The target was a DUF397 domain-containing protein from Saccharothrix.

Target sequence: MPYTPSATARGWFKSSFSTASGDCVEVMFDGAVVQVRDTKDQGAGPVITVDAAAWDDFLGQLVSGSVEADGALAVLPGPRGGAILRARDEDTGLRYTRGEWEMFMRGVRAGEFTHSAVVARAS

Starting minibinder: NPEADEEMARLPPLSAAQRAELRRRFSTDQLFVLFFNIVGERSARRVSSTDLAMRVVWAALQRAKNQ

Backbone model:
């Protein structure tokens, strides 16, 4: 997702491993915050908002397999092997199927969602 | 599913005693896990608040007791 200093990336983006029409984890960068949603509601549903630095820390924890128990974001087991992404300070949870979460994790490992990396590539 | 979301919105608010019972039995994380397992694919809402999760879990517990 390209980013320029004069035009903040305002579009929602998803992993390059997800299909274009598939339900998925979508992420948007808005300055120093990261927003996360599920595509299933066409953008009508609630949005998790988290500080960009906390987001990048969380992604590193996901890759290492050691997400902090008391962190701002949690990953909980969802139905049929899916995942629930929960924002503790916003009292919010988003449910993803196993396939949606797997494609997100592939994107995470590829650096597609790391805020600092995406902002640098857009410039 | 708007109809499923409207049905959940019509669930009665819980009393202080009911909320206290759920808090004794379940952490907030557990309530979210239970909520999403109960609503499954019926709900158009992909996100729960703790209040909504408690109301849904309470209703499901009452249904299980009556079986």
């Amino acid at each position: 997702m390209p980013y320029t200093p004069s035009a903040t990336a305002r579009g929602w983006f998803k992993s390059s491993f997800s299909t274009a029409s598939g339900d998925c984890v979508e992420v948007m960068f808005d300055g120093a915050v990261v927003q996360v949603r599920d595509t299933k509601d066409q953008g009508a549903g609630p949005v998790i908002t988290v500080d960009a630095a906390a987001w990048d820390d969380f992604l590193g924890q996901l890759v290492s397999g050691s997400v902090e128990a008391d962190g701002a974001l949690a990953v909980l087991p969802g139905p049929r092997g899916g995942a629930i992404l929960r924002a503790r300070d916003e009292d919010t949870g988003l449910r993803y199927t196993r396939g949606e979460w797997e494609m997100f994790m592939r994107g995470v490992r590829a650096g597609e969602f790391t805020h600092s990396a995406v902002v640098a590539r857009a410039s | 599913n708007p109809e499923a979301d409207e049905e959940m919105a019509r669930l009665p608010p819980l009393s202080a005693a009911q909320r206290a019972e759920l808090r004794r039995r379940f952490s907030t994380d557990q309530l979210f896990v239970l909520f999403f397992n109960i609503v499954g694919e019926r709900s158009a809402r992909r996100v729960s608040s703790t209040d909504l999760a408690m109301r849904v879990v309470w209703a499901a517990l009452q249904r299980a007791k009556n079986q």

Every structure and binding outcome that follows was computed rather than measured.

## D29G and F32W

We began with D29G and F32W. The binder's D29 had touched target L76 and formed salt bridges with R86 and R88, while F32 lay against target R86, T92 and G93. In this variant, the predicted interaction was weakened. No reliable pose emerged, perhaps because glycine gave up the salt bridges and loosened the helix.

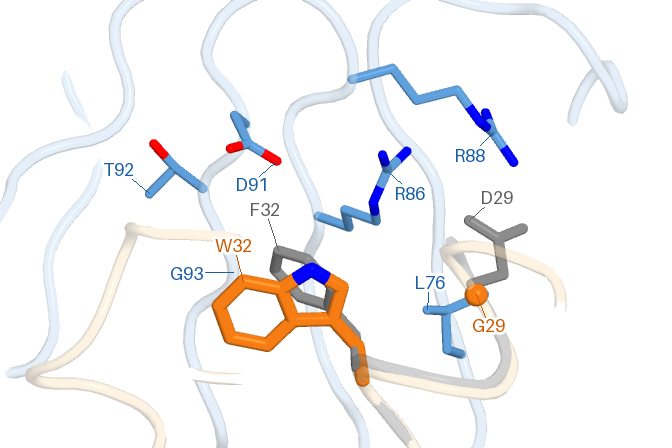
D29G and F32W overlaid on the earlier pose near target L76, R86 and R88, with old side chains gray, new ones orange and target residues blue. Each close-up shows one of several predicted models, with close polar atoms joined by dashes; only those that persist from model to model count as bonds in the text.

## F36E and S48H

Next came F36E and S48H. F36 had packed against target I84, G93 and R95, and S48 shared a backbone hydrogen bond with target G93. Our calculations indicated that the pair disfavored complex formation. The pose was uncertain, but putting a charge against a greasy isoleucine was plausibly costly.

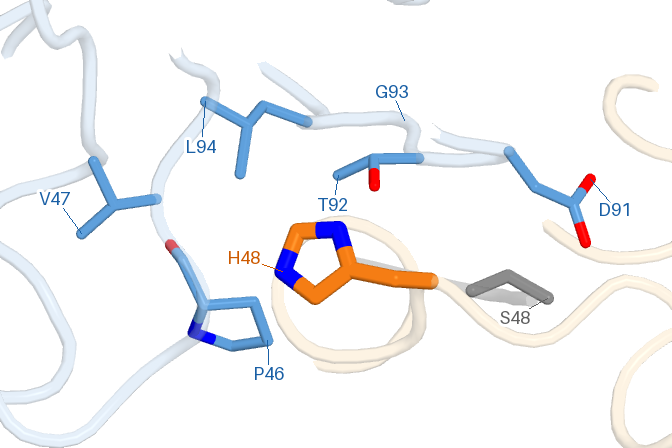
S48H overlaid on the earlier pose near target T92, G93 and L94.

## D29T and S49K

D29T replaced the salt-bridging aspartate, and S49K a serine that grazed target D91. In silico, these changes were expected to lower affinity. The binder found no clear placement; less negative charge may have suited the target's arginines poorly.

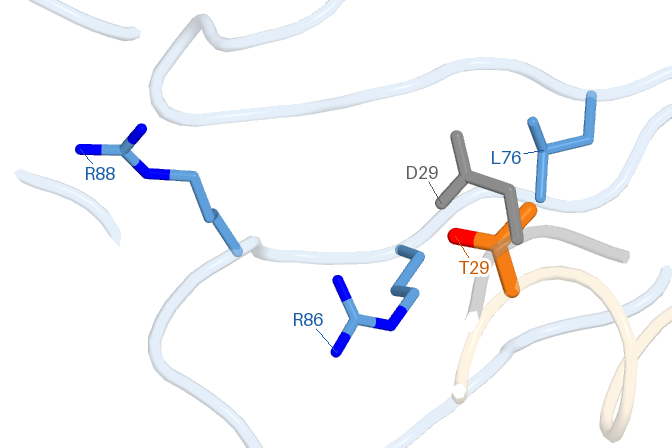
D29T beside target L76, R86 and R88.

## A44G and S49T

A44G and S49T altered residues that only brushed target D41 and D91, respectively. Checked in silico, this looked like an upgrade, and it became the best design so far. G44 now grazed target R95, and binder R45 gained a backbone hydrogen bond to it. Glycine may have let the loop settle, though neither change was tested alone.

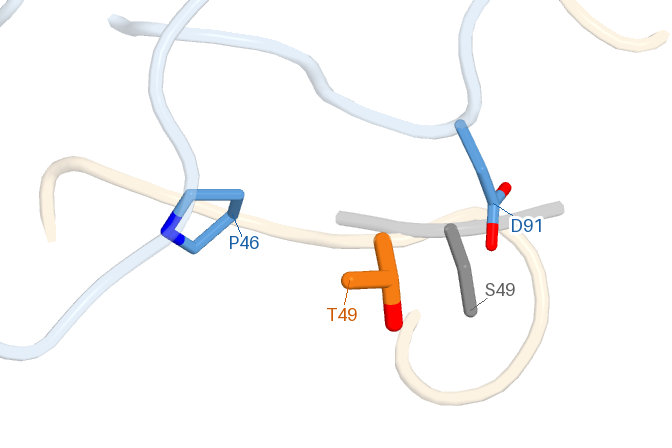
S49T beside target P46 and D91.

## F36L and T50R

F36L removed the ring lying on target P79, I84, G93 and R95, while T50R replaced a hydrogen-bond partner of target D91. The modelled interaction was greatly weakened. With no dependable pose, either lost packing or lost hydrogen bonding could have been responsible.

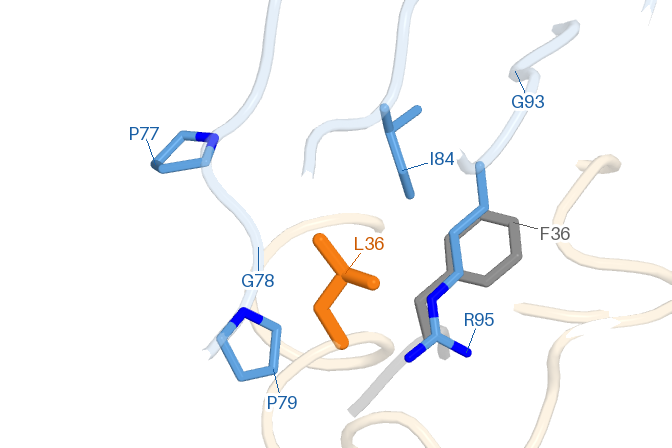
F36L among target P79, I84, G93 and R95.

## N37D and R45W

Then came N37D and R45W. N37 had skimmed target P79, and R45's backbone bonded to target R95. Our calculations indicated that the pair was about neutral toward complex formation, and it was not kept. Both new residues made only glancing contact, suggesting that these side chains mattered little.

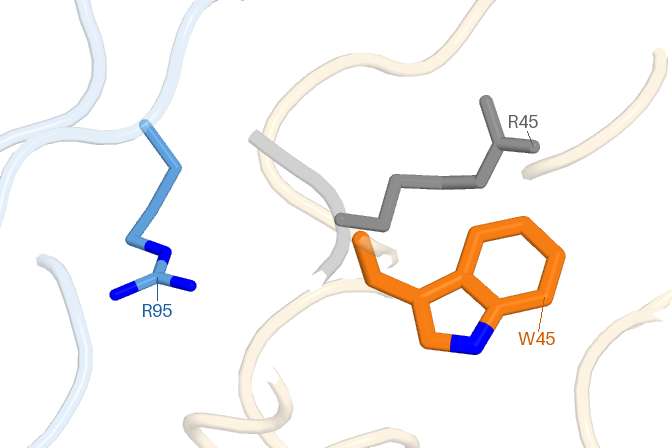
R45W beside target R95.

## D29Y and V47Y

D29Y replaced the partner of target R86 and R88, and V47Y a strand residue resting on target P46 and L94. Affinity was predicted to fall sharply. No convincing pose remained; the tyrosines may have been too bulky, and one also erased a charge.

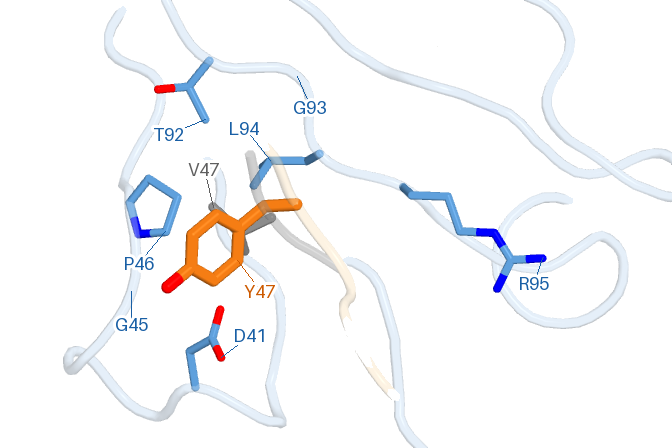
V47Y beside target P46 and L94.

## D29E and R46Y

D29E lengthened that same acid. R46Y replaced an arginine that formed salt bridges with target D23, D38 and E100. On computation, this looked like a major downgrade. The pose was unresolved, but tyrosine presumably could not satisfy that acidic cluster, and glutamate may have overreached.

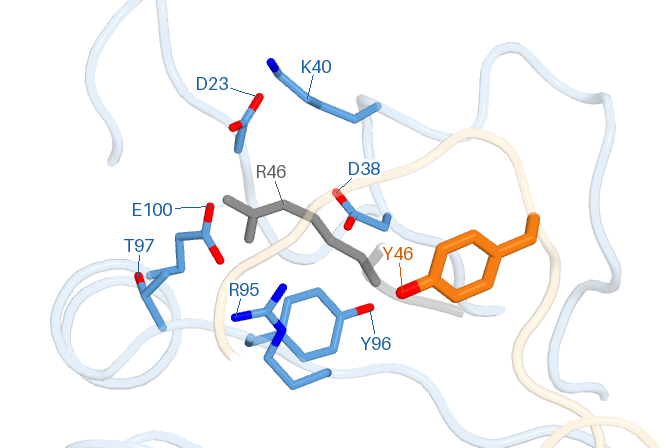
R46Y overlaid on the earlier pose near target D23, D38 and E100.

## F35W and S48L

F35W enlarged a residue with no steady contact, and S48L changed one that met target G93 through its backbone. The predicted interaction was strengthened, and both changes were carried forward. L48 kept the backbone bond and packed against target I84, while W35 brushed target I84 and R95. Extra nonpolar cover around that isoleucine probably helped.

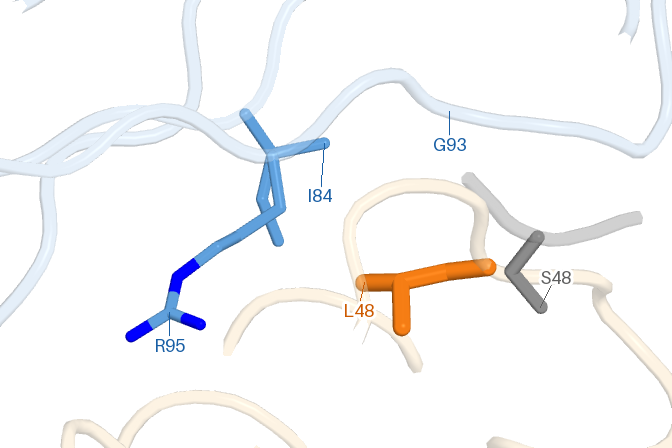
S48L beside target I84, G93 and R95.

## G40S and R46P

G40S and R46P changed loop residues whose backbones bonded to target R95; R46 also engaged the acidic cluster. Our calculations indicated that this strongly disfavored complex formation. There was no trustworthy pose. Proline, lacking both a charge and a backbone NH, was a likely culprit, though serine may also have strained the loop.

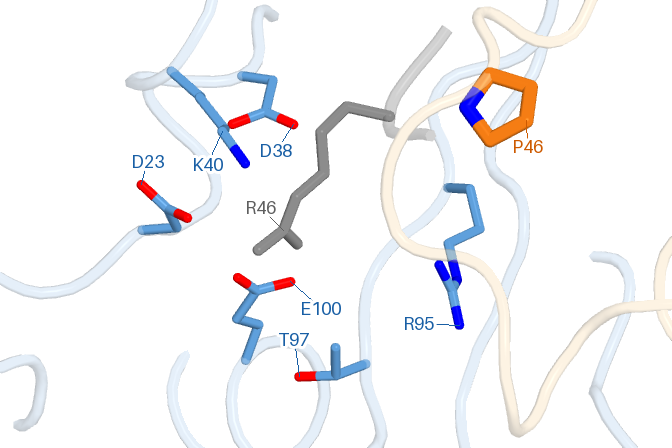
R46P overlaid on the earlier pose near target D23, D38, R95 and E100.

## M8Q and E41W

M8Q changed a residue without steady target contact, and E41W one that leaned on target R80. In silico, the pair was expected to raise affinity, making this the best design so far. W41 lay against target P79 as well as R80, and W35 settled onto target I84 and R95. A broad ring probably suited the proline and the arginine's long stem.

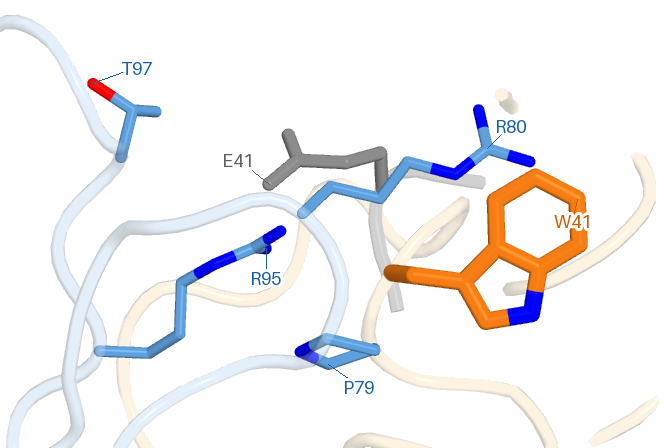
E41W among target P79, R80, R95 and T97.

## T28K, G44L and L48S

This design combined T28K, G44L and L48S. The old residues had, respectively, touched target R86, grazed R95 and bonded to the backbone of G93. Checked computationally, it looked like a large step down. K28 gained a salt bridge to target D91 but sat near the positive R86, while the other two kept their contacts. Repulsion, a stiffer loop or the missing leucine could each have contributed.

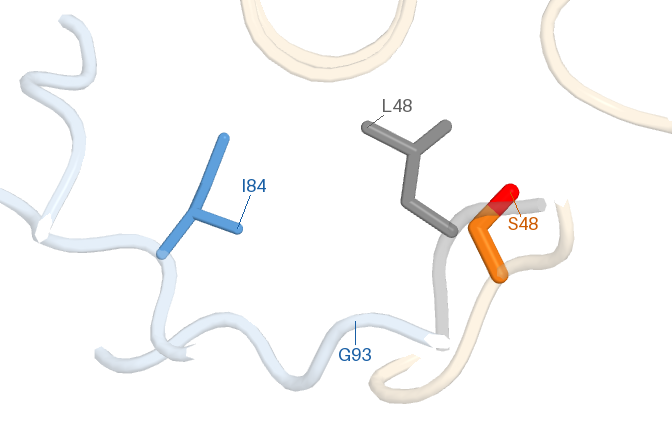
L48S beside target I84 and G93.

## E6K, A9D and F32M

E6K and A9D changed positions with no steady contact, while F32M replaced a ring against target L76, I84, R86 and T92. The computed interaction was strengthened, and all three were kept. M32 traded target T92 for G93, and W41 gained packing on target R95 and Y96 plus a hydrogen bond to P79's backbone. Flexible methionine may have eased the fit, though its effect was not isolated.

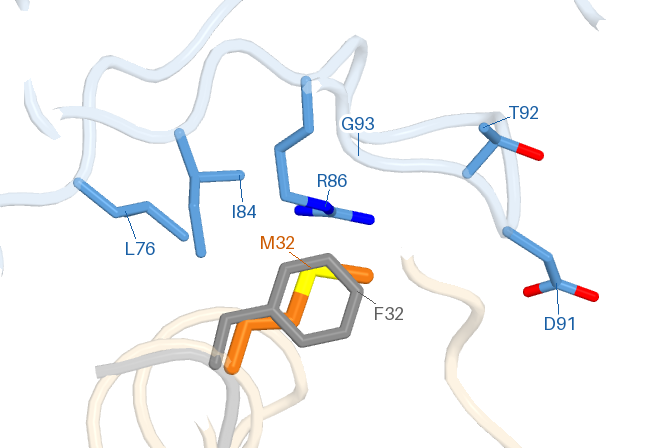
F32M among target L76, I84, R86 and G93.

## F36V and L48S

By now F36 contacted target G78, P79, G82, A83, I84 and R95, and L48 still paired with target G93. Our calculations indicated that F36V with L48S heavily disfavored complex formation. No stable placement was found, and valine was probably too short to cover that patch.

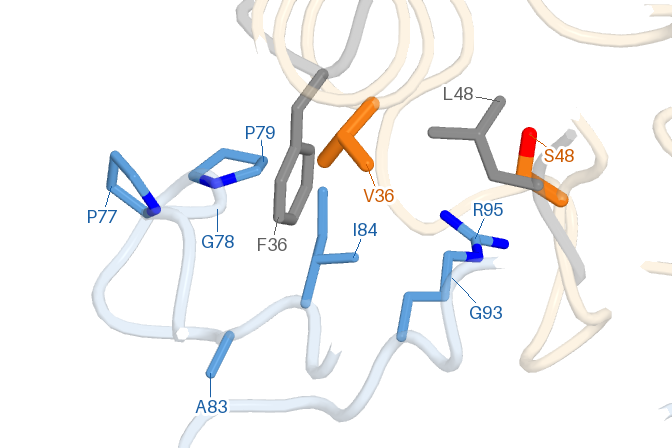
F36V and L48S near target P79, I84, G93 and R95.

## T28Y and D29A

T28Y and D29A changed neighbors that both met target R86, with D29 also reaching target L76 and R88. Affinity was expected to drop steeply. The pose was indeterminate, but alanine could form no salt bridges, and tyrosine may have crowded the site.

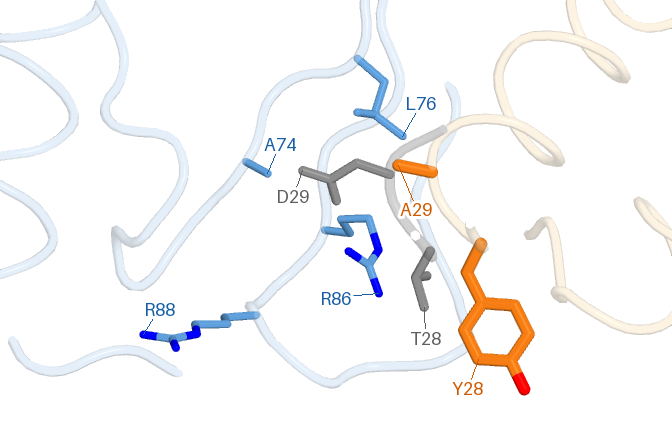
T28Y and D29A beside target L76, R86 and R88.

## F36M and L48V

F36M and L48V revisited the ring on the target's P79 and I84 patch and the strand residue paired with target G93. In silico, this looked like a downgrade. V48 kept its backbone bond and touched target I84, but M36 held only target G78 and I84, and binder W41 lost some of its grip. Being nonpolar was apparently not enough at position 36.

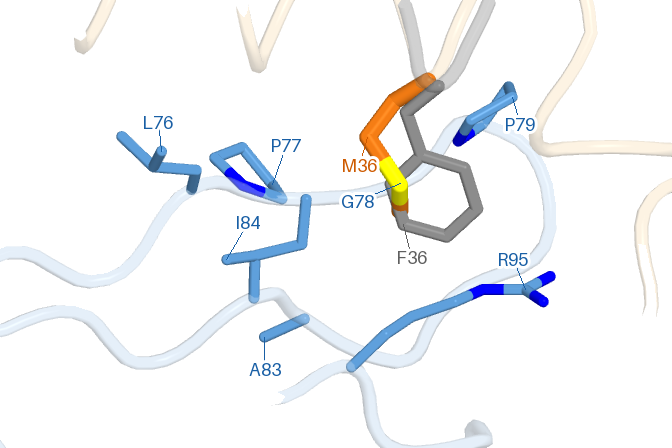
F36M among target G78, P79, I84 and R95.

## G40D and L48D

G40D and L48D put acids where the binder's backbone bonded to target R95 and G93. In this variant, the predicted interaction was much weaker. No clear pose survived; aspartate may have distorted the loop or been unwelcome beside target I84.

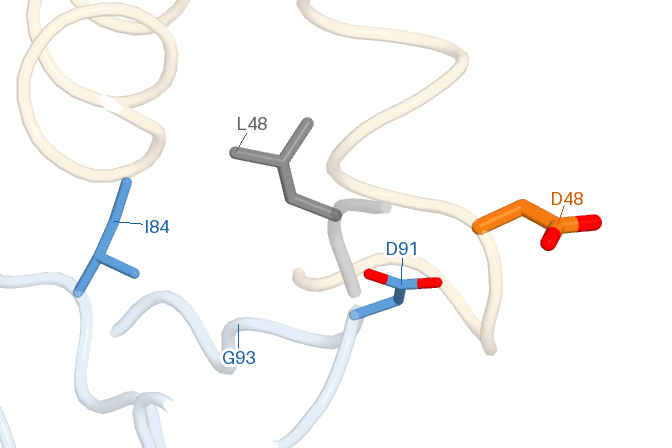
L48D overlaid on the earlier pose near target I84, D91 and G93.

## M32F and W35F

M32F and W35F restored two original phenylalanines. M32 had touched target L76, I84, R86 and G93, and W35 target I84 and R95. Our calculations indicated that the reversal strongly disfavored complex formation. No reliable pose emerged, although earlier designs had docked with both phenylalanines, so contacts alone did not explain the size of the loss.

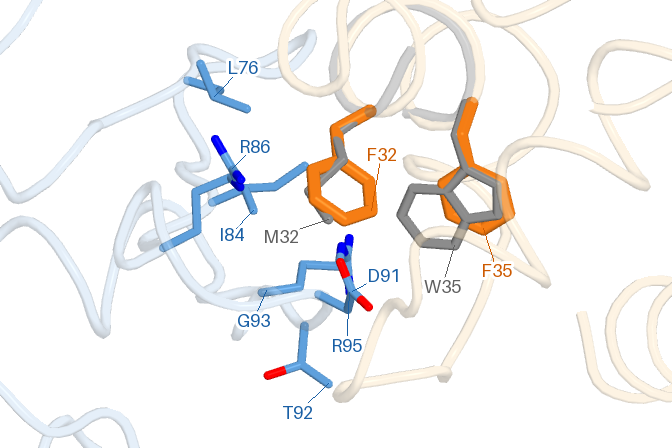
M32F and W35F near target L76, I84, R86 and R95.

## R46Y and L48S

R46Y replaced the arginine bridging target D23 and E100, and L48S the leucine paired with target G93. In silico, these were expected to lower affinity considerably. Both backbone bonds survived, and Y46 rested on target K40 and R95, but the salt bridges vanished and binder M32 lost target I84. Backbone pairing seemed insufficient without the side chains.

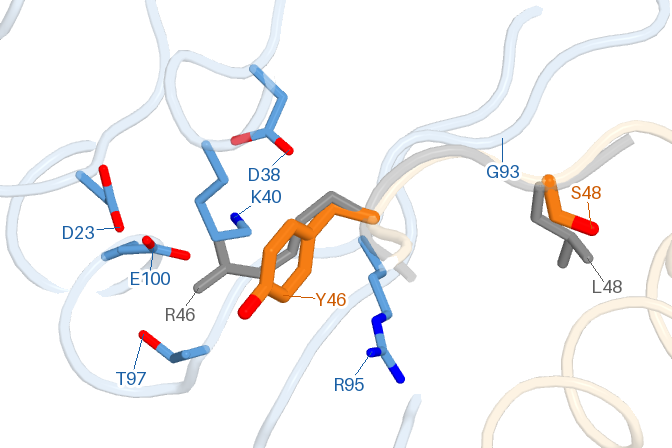
R46Y and L48S near target D23, K40, G93, R95 and E100.

## The overall design

The best design overall came from the E6K, A9D and F32M step, and also carried M8Q, F35W, E41W, A44G, S48L and S49T. It was predicted to bind far better than the start, with a confidently modelled interface.

Final sequence: NPEADKEQDRLPPLSAAQRAELRRRFSTDQLMVLWFNIVGWRSGRRVLTTDLAMRVVWAALQRAKNQ

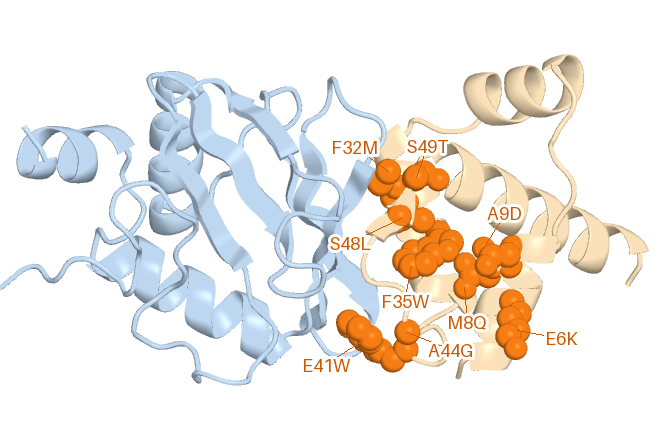
The final complex, with the target pale blue, the binder pale orange and side chains that differ from the start as orange spheres.

So what did this target want? Changes always came in groups, so the lessons for single positions remained inferences. The predictions favored a nonpolar center around target I84, with methionine at binder position 32, tryptophan at 35 and phenylalanine at 36, extended by tryptophan at 41 over target P79 and R80. On the flanks they favored complementary charges: aspartate at 29 for target R86 and R88, and arginine at 46 for target D23 and E100.

They also favored hydrogen bonds along the target's strand and adjoining loop: a binder loop with glycines at 40 and 44 against target R95, leucine at 48 pairing its backbone with target G93, and threonine at 50 meeting target D91. The things to avoid, by these predictions, were replacing binder D29, F36 or R46, putting polar residues at 40 or 48, and adding bulk at 28, 47 or 50.